Fitting a minibinder to a bacterial thioredoxin family protein

The surface covered here belongs to a thioredoxin family protein from Erwiniaceae. It is made mostly of loops and helices, with charged side chains scattered around an exposed leucine and tryptophan.

Target: MSDFQSLLAAGRDFNDYAQDGLVQEIEATHLYQQKLSAEQLPFAVQQMLASIKGRYSLLVAAEMWCPDCQRNVTAMNLLCQMQPRIEMKIISKARAERGLKDLLGVERIAIPCVAVLDAQHQPIGQFIERPQRVIDGDAATHEAYKRGELLLDTINDLLHIIMPADR

Starting binder, 73 residues: NHEEDEDEDDEEEEEEERYRKQRIEAWREKIEQLKKQLKKASSKKERRKLKDEIQYYKDKIEVNANDDDFIAQ

Folding the sequences together gives this model.
């Protein structure tokens, strides 16, 4: 069993993860879930999702106390709901420090930290902490992100990794 | 009014420390619940799953028990 397979097997589904926190953390996650629905995705994004033929895994290091996780893991869950060929498994930050850090070649785990894996559990890309638009963005973009207005950007970043790998 | 700003910073640090303690206590309670289930479990698969869940919460507590990282952020 590969190291990625072992981490995936240790991971939790979103529903178990999202119910396992302090009340305010669970409520914050619920509010972000209300910010974007499948019907609100641009038609082109819905078509890209429907076209995916391969199988992929999102191995996610995340914690309910982390606001970046509350936003981005919620967006990743919508992606997986829209396209079940993409599955998500969530491990703790502590578990990722022991088992994922070296596999990704990073000195520390900044959460949410995502290894995107193909059907053979080989890494094809990663998403670390925030969508690229936010990383490159100004203060107004950061405030929009904190309000949960950029969940689509997280989905698009993951599709940018998956679509070139999917034939 | 600098004194009000300093008081607000102290209140935020105290609030974050209360949340950290709340998380640790919630994880300890979860471990106790899981230990009770483990005492009742007979199948090898169920016992292994429960031990893994207990370790999951132990790891969280260990990382966060005296961790000033929550305060420094």
């Amino acid at each position: 069993m590969s190291d990625f397979q072992s981490l995936l097997a240790a991971g939790r589904d979103f529903n178990d993860y999202a119910q396992d926190g302090l009340v305010q953390e669970i409520e914050a996650t619920h509010l972000y879930q209300q910010k974007l629905s499948a019907e609100q995705l641009p038609f082109a994004v819905q078509q890209m999702l429907a076209s995916i033929k391969g199988r992929y895994s999102l191995l996610v290091a995340a914690e309910m106390w982390c606001p970046d996780c509350q936003r981005n893991v919620t967006a990743m869950n919508l992606l997986c709901q829209m396209q079940p060929r993409i599955e998500m498994k969530i491990i703790s930050k502590a578990r990722a420090e022991r088992g994922l850090k070296d596999l990704l070649g990073v000195e520390r785990i900044a959460i949410p930290c995502v290894a995107v894996l193909d059907a053979q559990h080989q890494p094809i890309g990663q998403f670390i902490e925030r969508p690229q638009r936010v990383i490159d963005g100004d203060a107004a973009t950061h405030e929009a992100y904190k309000r949960g207005e950029l969940l689509l950007d997280t989905i698009n970043d993951l599709l940018h990794i998956i679509m070139p790998a999917d034939r | 009014n600098h004194e009000e700003d300093e008081d607000e910073d102290d209140e935020e640090e105290e609030e974050e420390e209360r949340y950290r303690k709340q998380r640790i206590e919630a994880w300890r309670e979860k471990i106790e619940q899981l230990k009770k289930q483990l005492k009742k479990a007979s199948s090898k698969k169920e016992r292994r799953k429960l031990k893994d869940e207990i370790q999951y919460y132990k790891d969280k507590i260990e990382v966060n028990a005296n961790d000033d990282d929550f305060i420094a952020q």

The binder's first helix lies against target L22, Q24, E25 and W65, while its second meets target R12, D20, E63, S92, A94 and R98. Each mutant is made from, and compared with, the best design so far, the incumbent. All structures and binding changes are computed, with nothing measured in the lab.

The first mutant is E53K, and the predicted verdict is sharply reduced binding. Binder E53, in the second helix, only grazes target R12, yet with lysine the complex cannot be modelled reliably. A positive charge beside that arginine probably repels it.

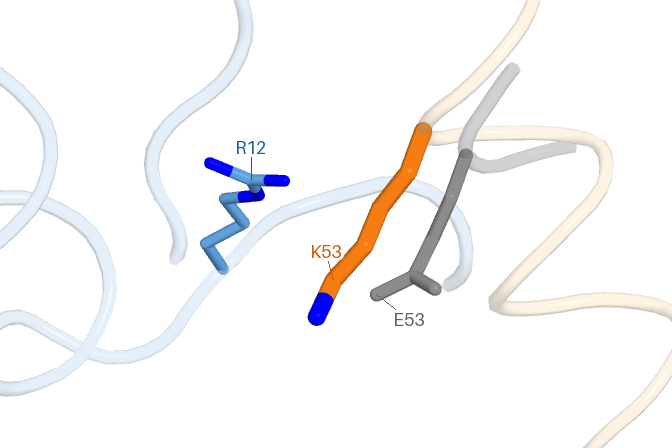
E53K on the incumbent's pose near target R12, with the old side chain gray, the new one orange and target residues blue. In every panel, a dashed line is a polar contact in that particular model; the text counts only contacts that most of the models share.

Together, D10E, Y19L and K58E leave predicted binding about where it was. Binder positions 10 and 58 make no lasting contact. In the first helix, Y19 rests against target L22 and Q24, and leucine keeps only L22, suggesting that the Q24 contact is dispensable.

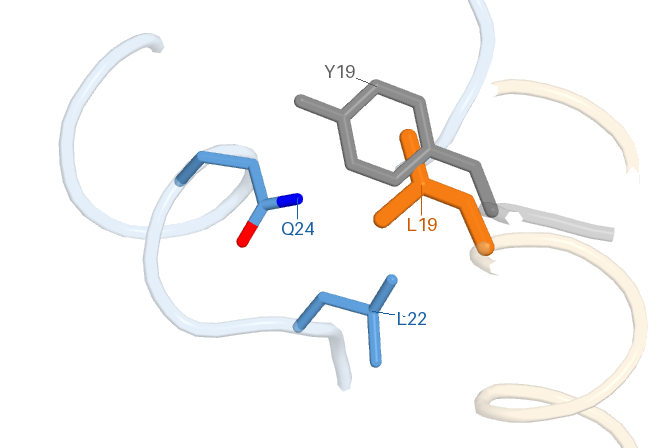
Y19L with target L22 and Q24.

The mutant with R23W, E53D and Y56Q seems, in the model, to bind far less strongly, and its placement is uncertain. Binder R23 had paired with target E25 while lying against L22 and W65, and tryptophan cannot form that salt bridge. Binder Y56 had covered target R12 and S92, and E53 skimmed R12. The blame cannot be assigned to any single substitution.

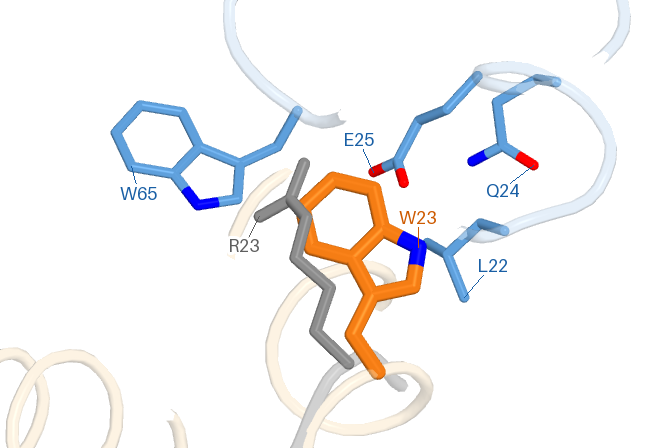
R23W on the incumbent's pose, with target L22, Q24, E25 and W65.

For Y56L, the computed verdict is unchanged binding. Leucine still leans on target R12 but misses S92. Binder W27 gains contact with target W65, while binder Y57 loses its hydrogen bond to R12 and binder K60 ends up near that like charge. The gains and losses may cancel.

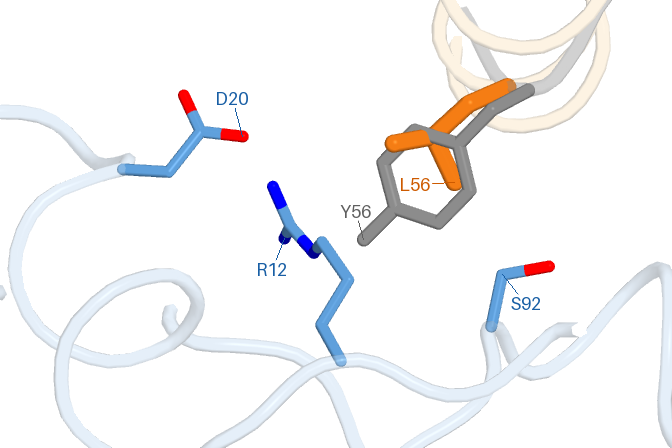
Y56L with target R12, D20 and S92.

Placing I31V, Q33K and K60L in the incumbent shifts predicted binding steeply downward, leaving no dependable pose. Binder K60 gives up a salt bridge to target E63. Positions 31 and 33 had no regular target contact, though they could affect the binder's own fold, so the cause is unresolved.

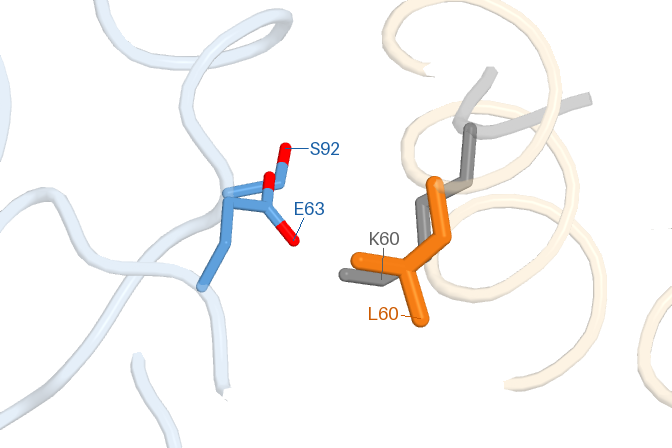
K60L with target E63 and S92.

The variant carrying A26M, D52N and E53D is predicted to bind more strongly and becomes the incumbent. Binder A26 made no lasting contact, whereas methionine reaches target G21, where the absence of a side chain leaves backbone open to cover. Position 52 stays clear of the target, and shortening 53 removes its faint touch on R12. Methionine is a plausible contributor, but the substitutions arrive together.

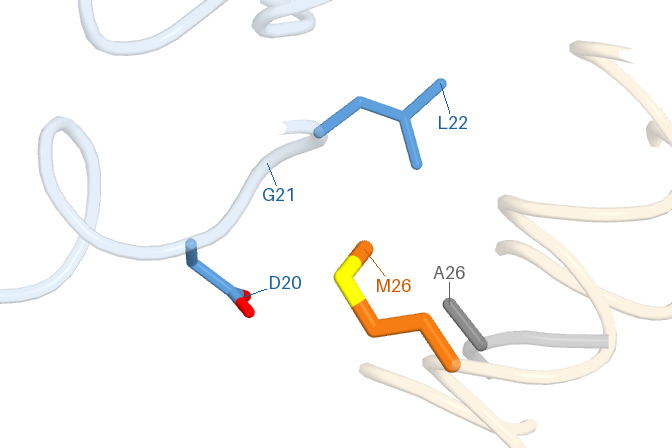
A26M with target D20, G21 and L22.

The verdict on R23A is much weaker predicted binding, with no trustworthy placement. Alanine can neither pair with target E25 nor stretch across L22 and W65. This lone substitution suggests that the arginine is an anchor, through its charge, its length or both.

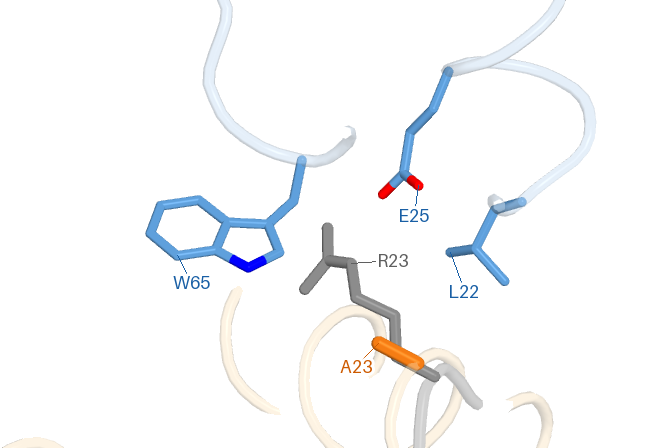
R23A on the incumbent's pose, with target L22, E25 and W65.

Y19P, Q22R and M26E together push computed binding far down, and the pose becomes uncertain. The original binder residues all sit along target G21 to Q24. Proline may distort the helix, arginine puts charge against target L22, and glutamate brings an acid near target D20. Any of these could be responsible.

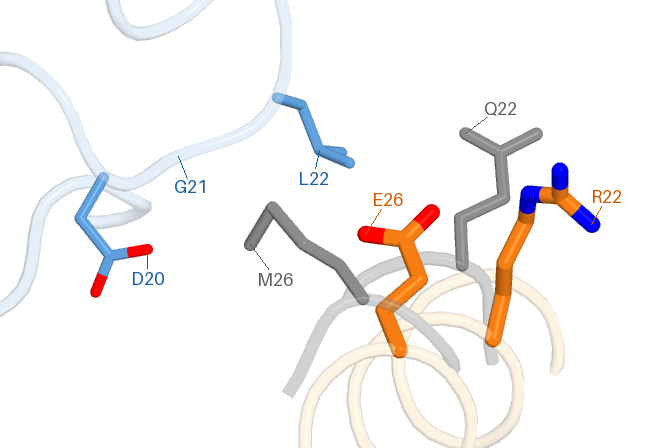
M26E and Q22R with target D20, G21 and L22.

The Y19W mutant appears, by prediction, to bind about as strongly as the incumbent. Tryptophan meets target L22 and Q24 just as tyrosine does, so the larger ring apparently finds nothing more to grip.

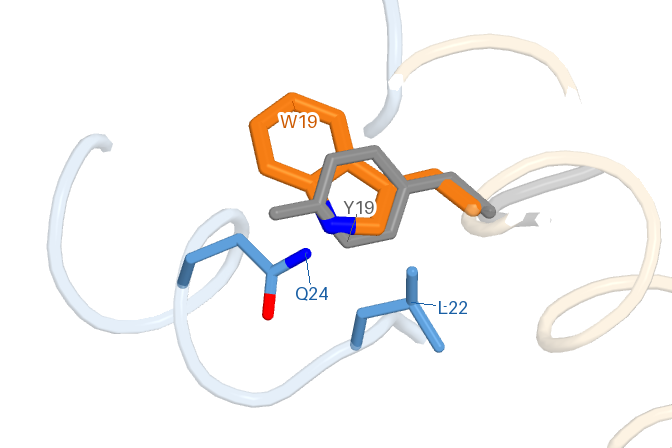
Y19W with target L22 and Q24.

For K60L alone, the modelled verdict is improved binding, and it is carried forward. Leucine trades the salt bridge to target E63 for nonpolar contact with the same residue. Meanwhile, binder W27 gains a hydrogen bond to the backbone of target D20, binder E62 pairs with target R98, and binder V63 meets target E63. The benefit may come from this resettling. The earlier setback involving K60L therefore probably reflects its companion substitutions or the older background.

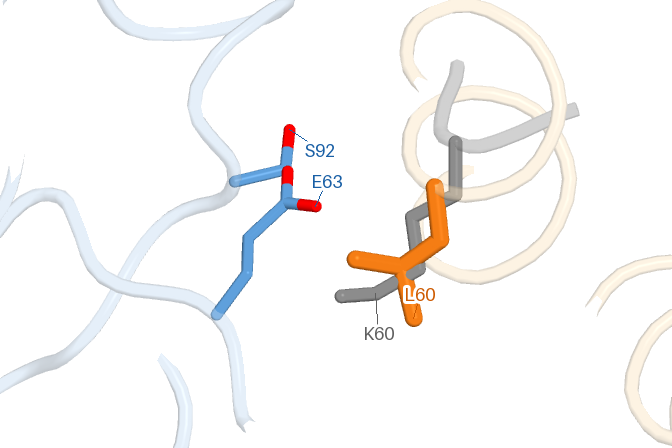
K60L alongside target E63 and S92.

Introducing E62Y leaves computed binding roughly level. The salt bridge to target R98 disappears, tyrosine merely brushes target A94, and binder V63 loses touch with target E63. That bridge seems expendable, perhaps because binder D59 also pairs with R98.

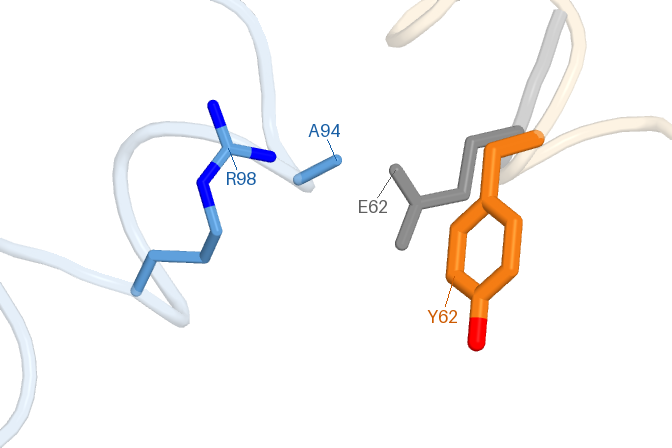
E62Y with target A94 and R98.

The N64F mutant looks far weaker than the incumbent in the prediction, with no convincing docked arrangement. Binder N64, in the second helix, only skims target E63 and W65. There may be too little room there for a ring.

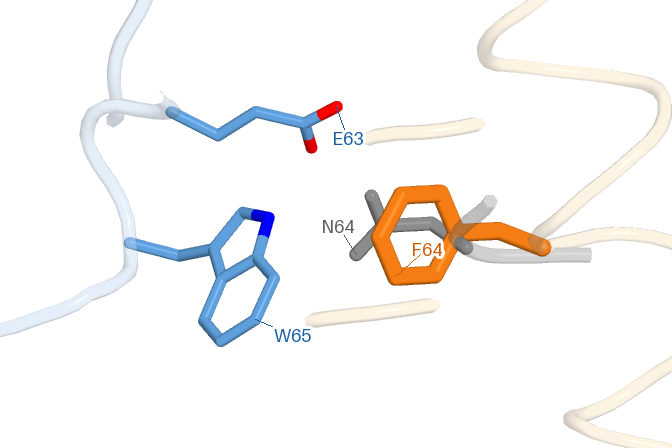
N64F on the incumbent's pose, with target E63 and W65.

The predicted verdict on D59V is a large loss of binding, and the pose is no longer dependable. Binder D59 lay against target A94 and formed a salt bridge with R98. Valine removes the charge and is also poorly suited to a helix, and either could matter.

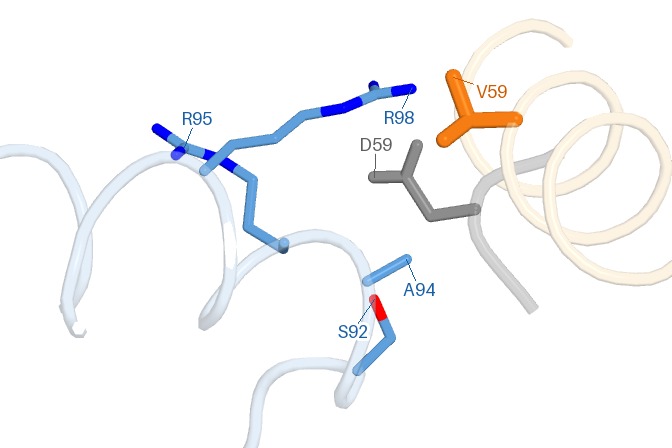
D59V with target S92, A94, R95 and R98.

Adding H2E, E15L and N64D leaves expected binding essentially unmoved. Binder positions 2 and 15 stay off the target. Aspartate at 64 still brushes target W65 but no longer E63, and binder W27 loses its backbone hydrogen bond. A residue of asparagine's size seems acceptable here, even a charged one.

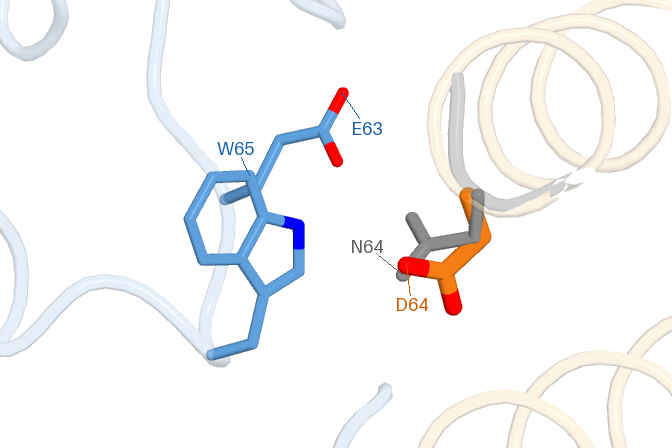
N64D with target E63 and W65.

The mutant combining R23D, Y56V and E62K is modelled as binding far less strongly, without a reliable placement. Binder position 23 now presents an acid to target E25, and 62 a base to target R98, while valine shrinks the cover over target R12. Both salt bridges become potential repulsions, though losing R23 might be enough, given R23A.

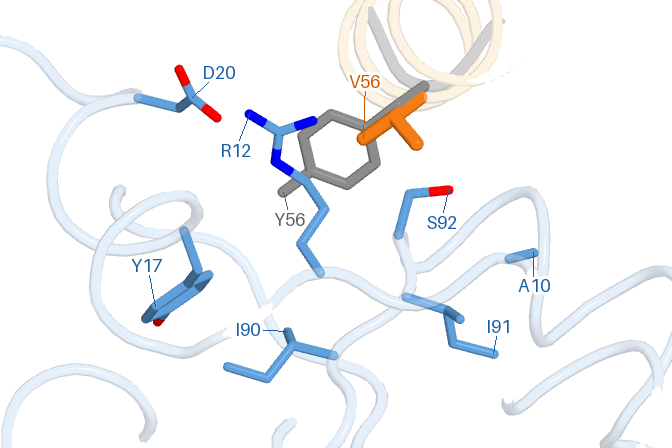
Y56V on the incumbent's pose, with target residues including R12, Y17, D20 and S92.

For N64W, the computed verdict is greatly reduced binding, and the binder's position is uncertain. As with phenylalanine, a bulky ring replaces a light touch on target E63 and W65. With aspartate tolerated, size is the likelier problem.

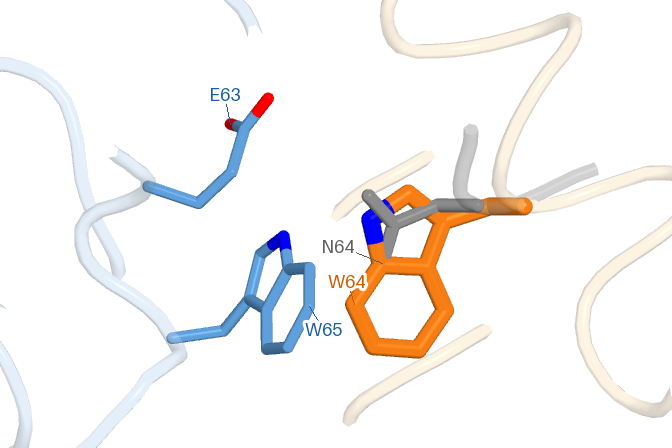
N64W on the incumbent's pose, with target E63 and W65.

W27Y shifts predicted binding favorably and joins the incumbent. Tyrosine, in the first helix, keeps the hydrogen bond that tryptophan made to the backbone of target D20. Binder L60 loses contact with target E63, but binder V63 now meets target W65, and D69, in the third helix, forms a salt bridge with target K93. The smaller ring may let the whole binder settle differently.

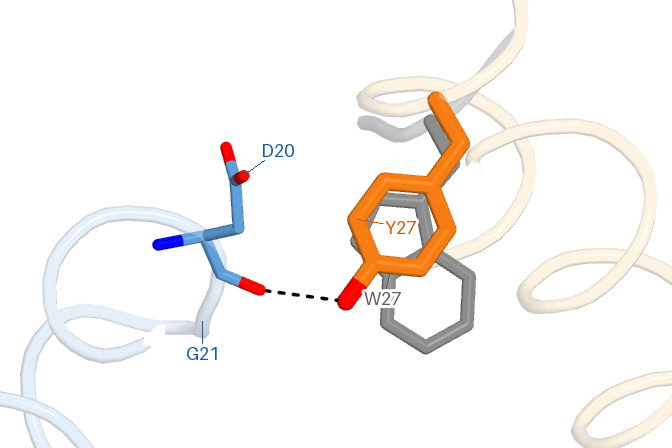
W27Y with target D20 and G21.

The Y27D mutant is expected to bind much less strongly than the incumbent. Aspartate loses the hydrogen bond to target D20, probably being too short and normally unable to donate one. Binder D53 also loses a salt bridge it had formed with target R12, and binder E62 leaves target A94. New contacts from binder Y19 to target E25 and binder M26 to target L22 apparently do not compensate.

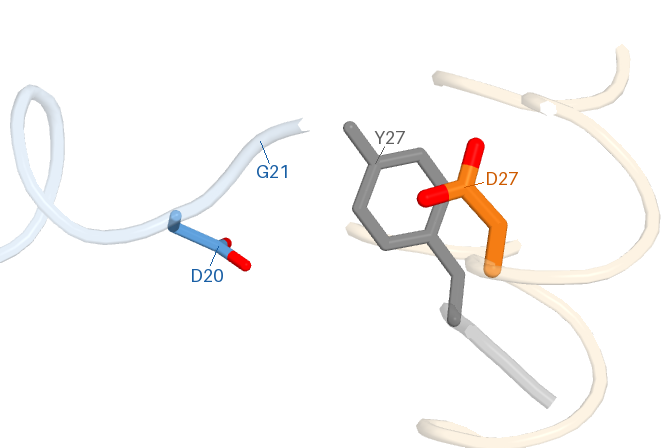
Y27D with target D20 and G21.

The best design overall carries A26M, W27Y, D52N, E53D and K60L. It is predicted to bind far better than the start, with a confidently modelled interface.

Final binder: NHEEDEDEDDEEEEEEERYRKQRIEMYREKIEQLKKQLKKASSKKERRKLKNDIQYYKDLIEVNANDDDFIAQ

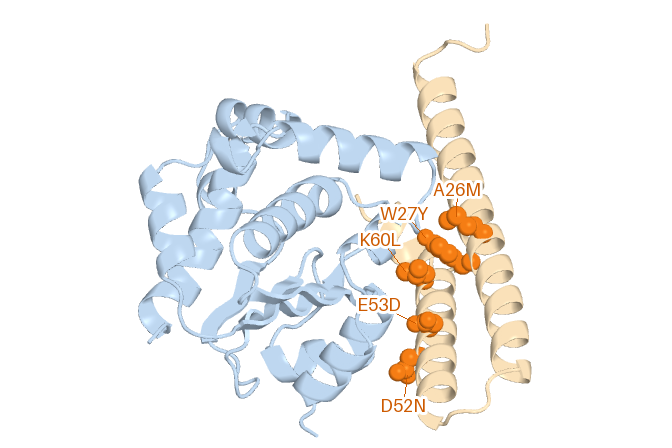
The final complex, with the target pale blue, the binder pale orange and side chains that differ from the start as orange spheres.

The predictions favor a binder that answers this target's charges: arginine at 23 for target E25, aspartate at 59 for target R98, and an acid at 53 near target R12. They also favor an aromatic hydrogen bond donor at 27, with tyrosine ahead of tryptophan, and leucine over lysine at 60. Methionine at 26 over target G21 may help. Binder Y57 holds target R12 and D20, V63 and F70 lie against target W65, and D69 pairs with target K93, though these positions are never varied.

Binder positions 19, 56 and 62 tolerate some substitutions, with no predicted gain. The changes to avoid are lysine at 53, aspartate at 27, large rings at 64, and removing the charged side chains at 23 or 59.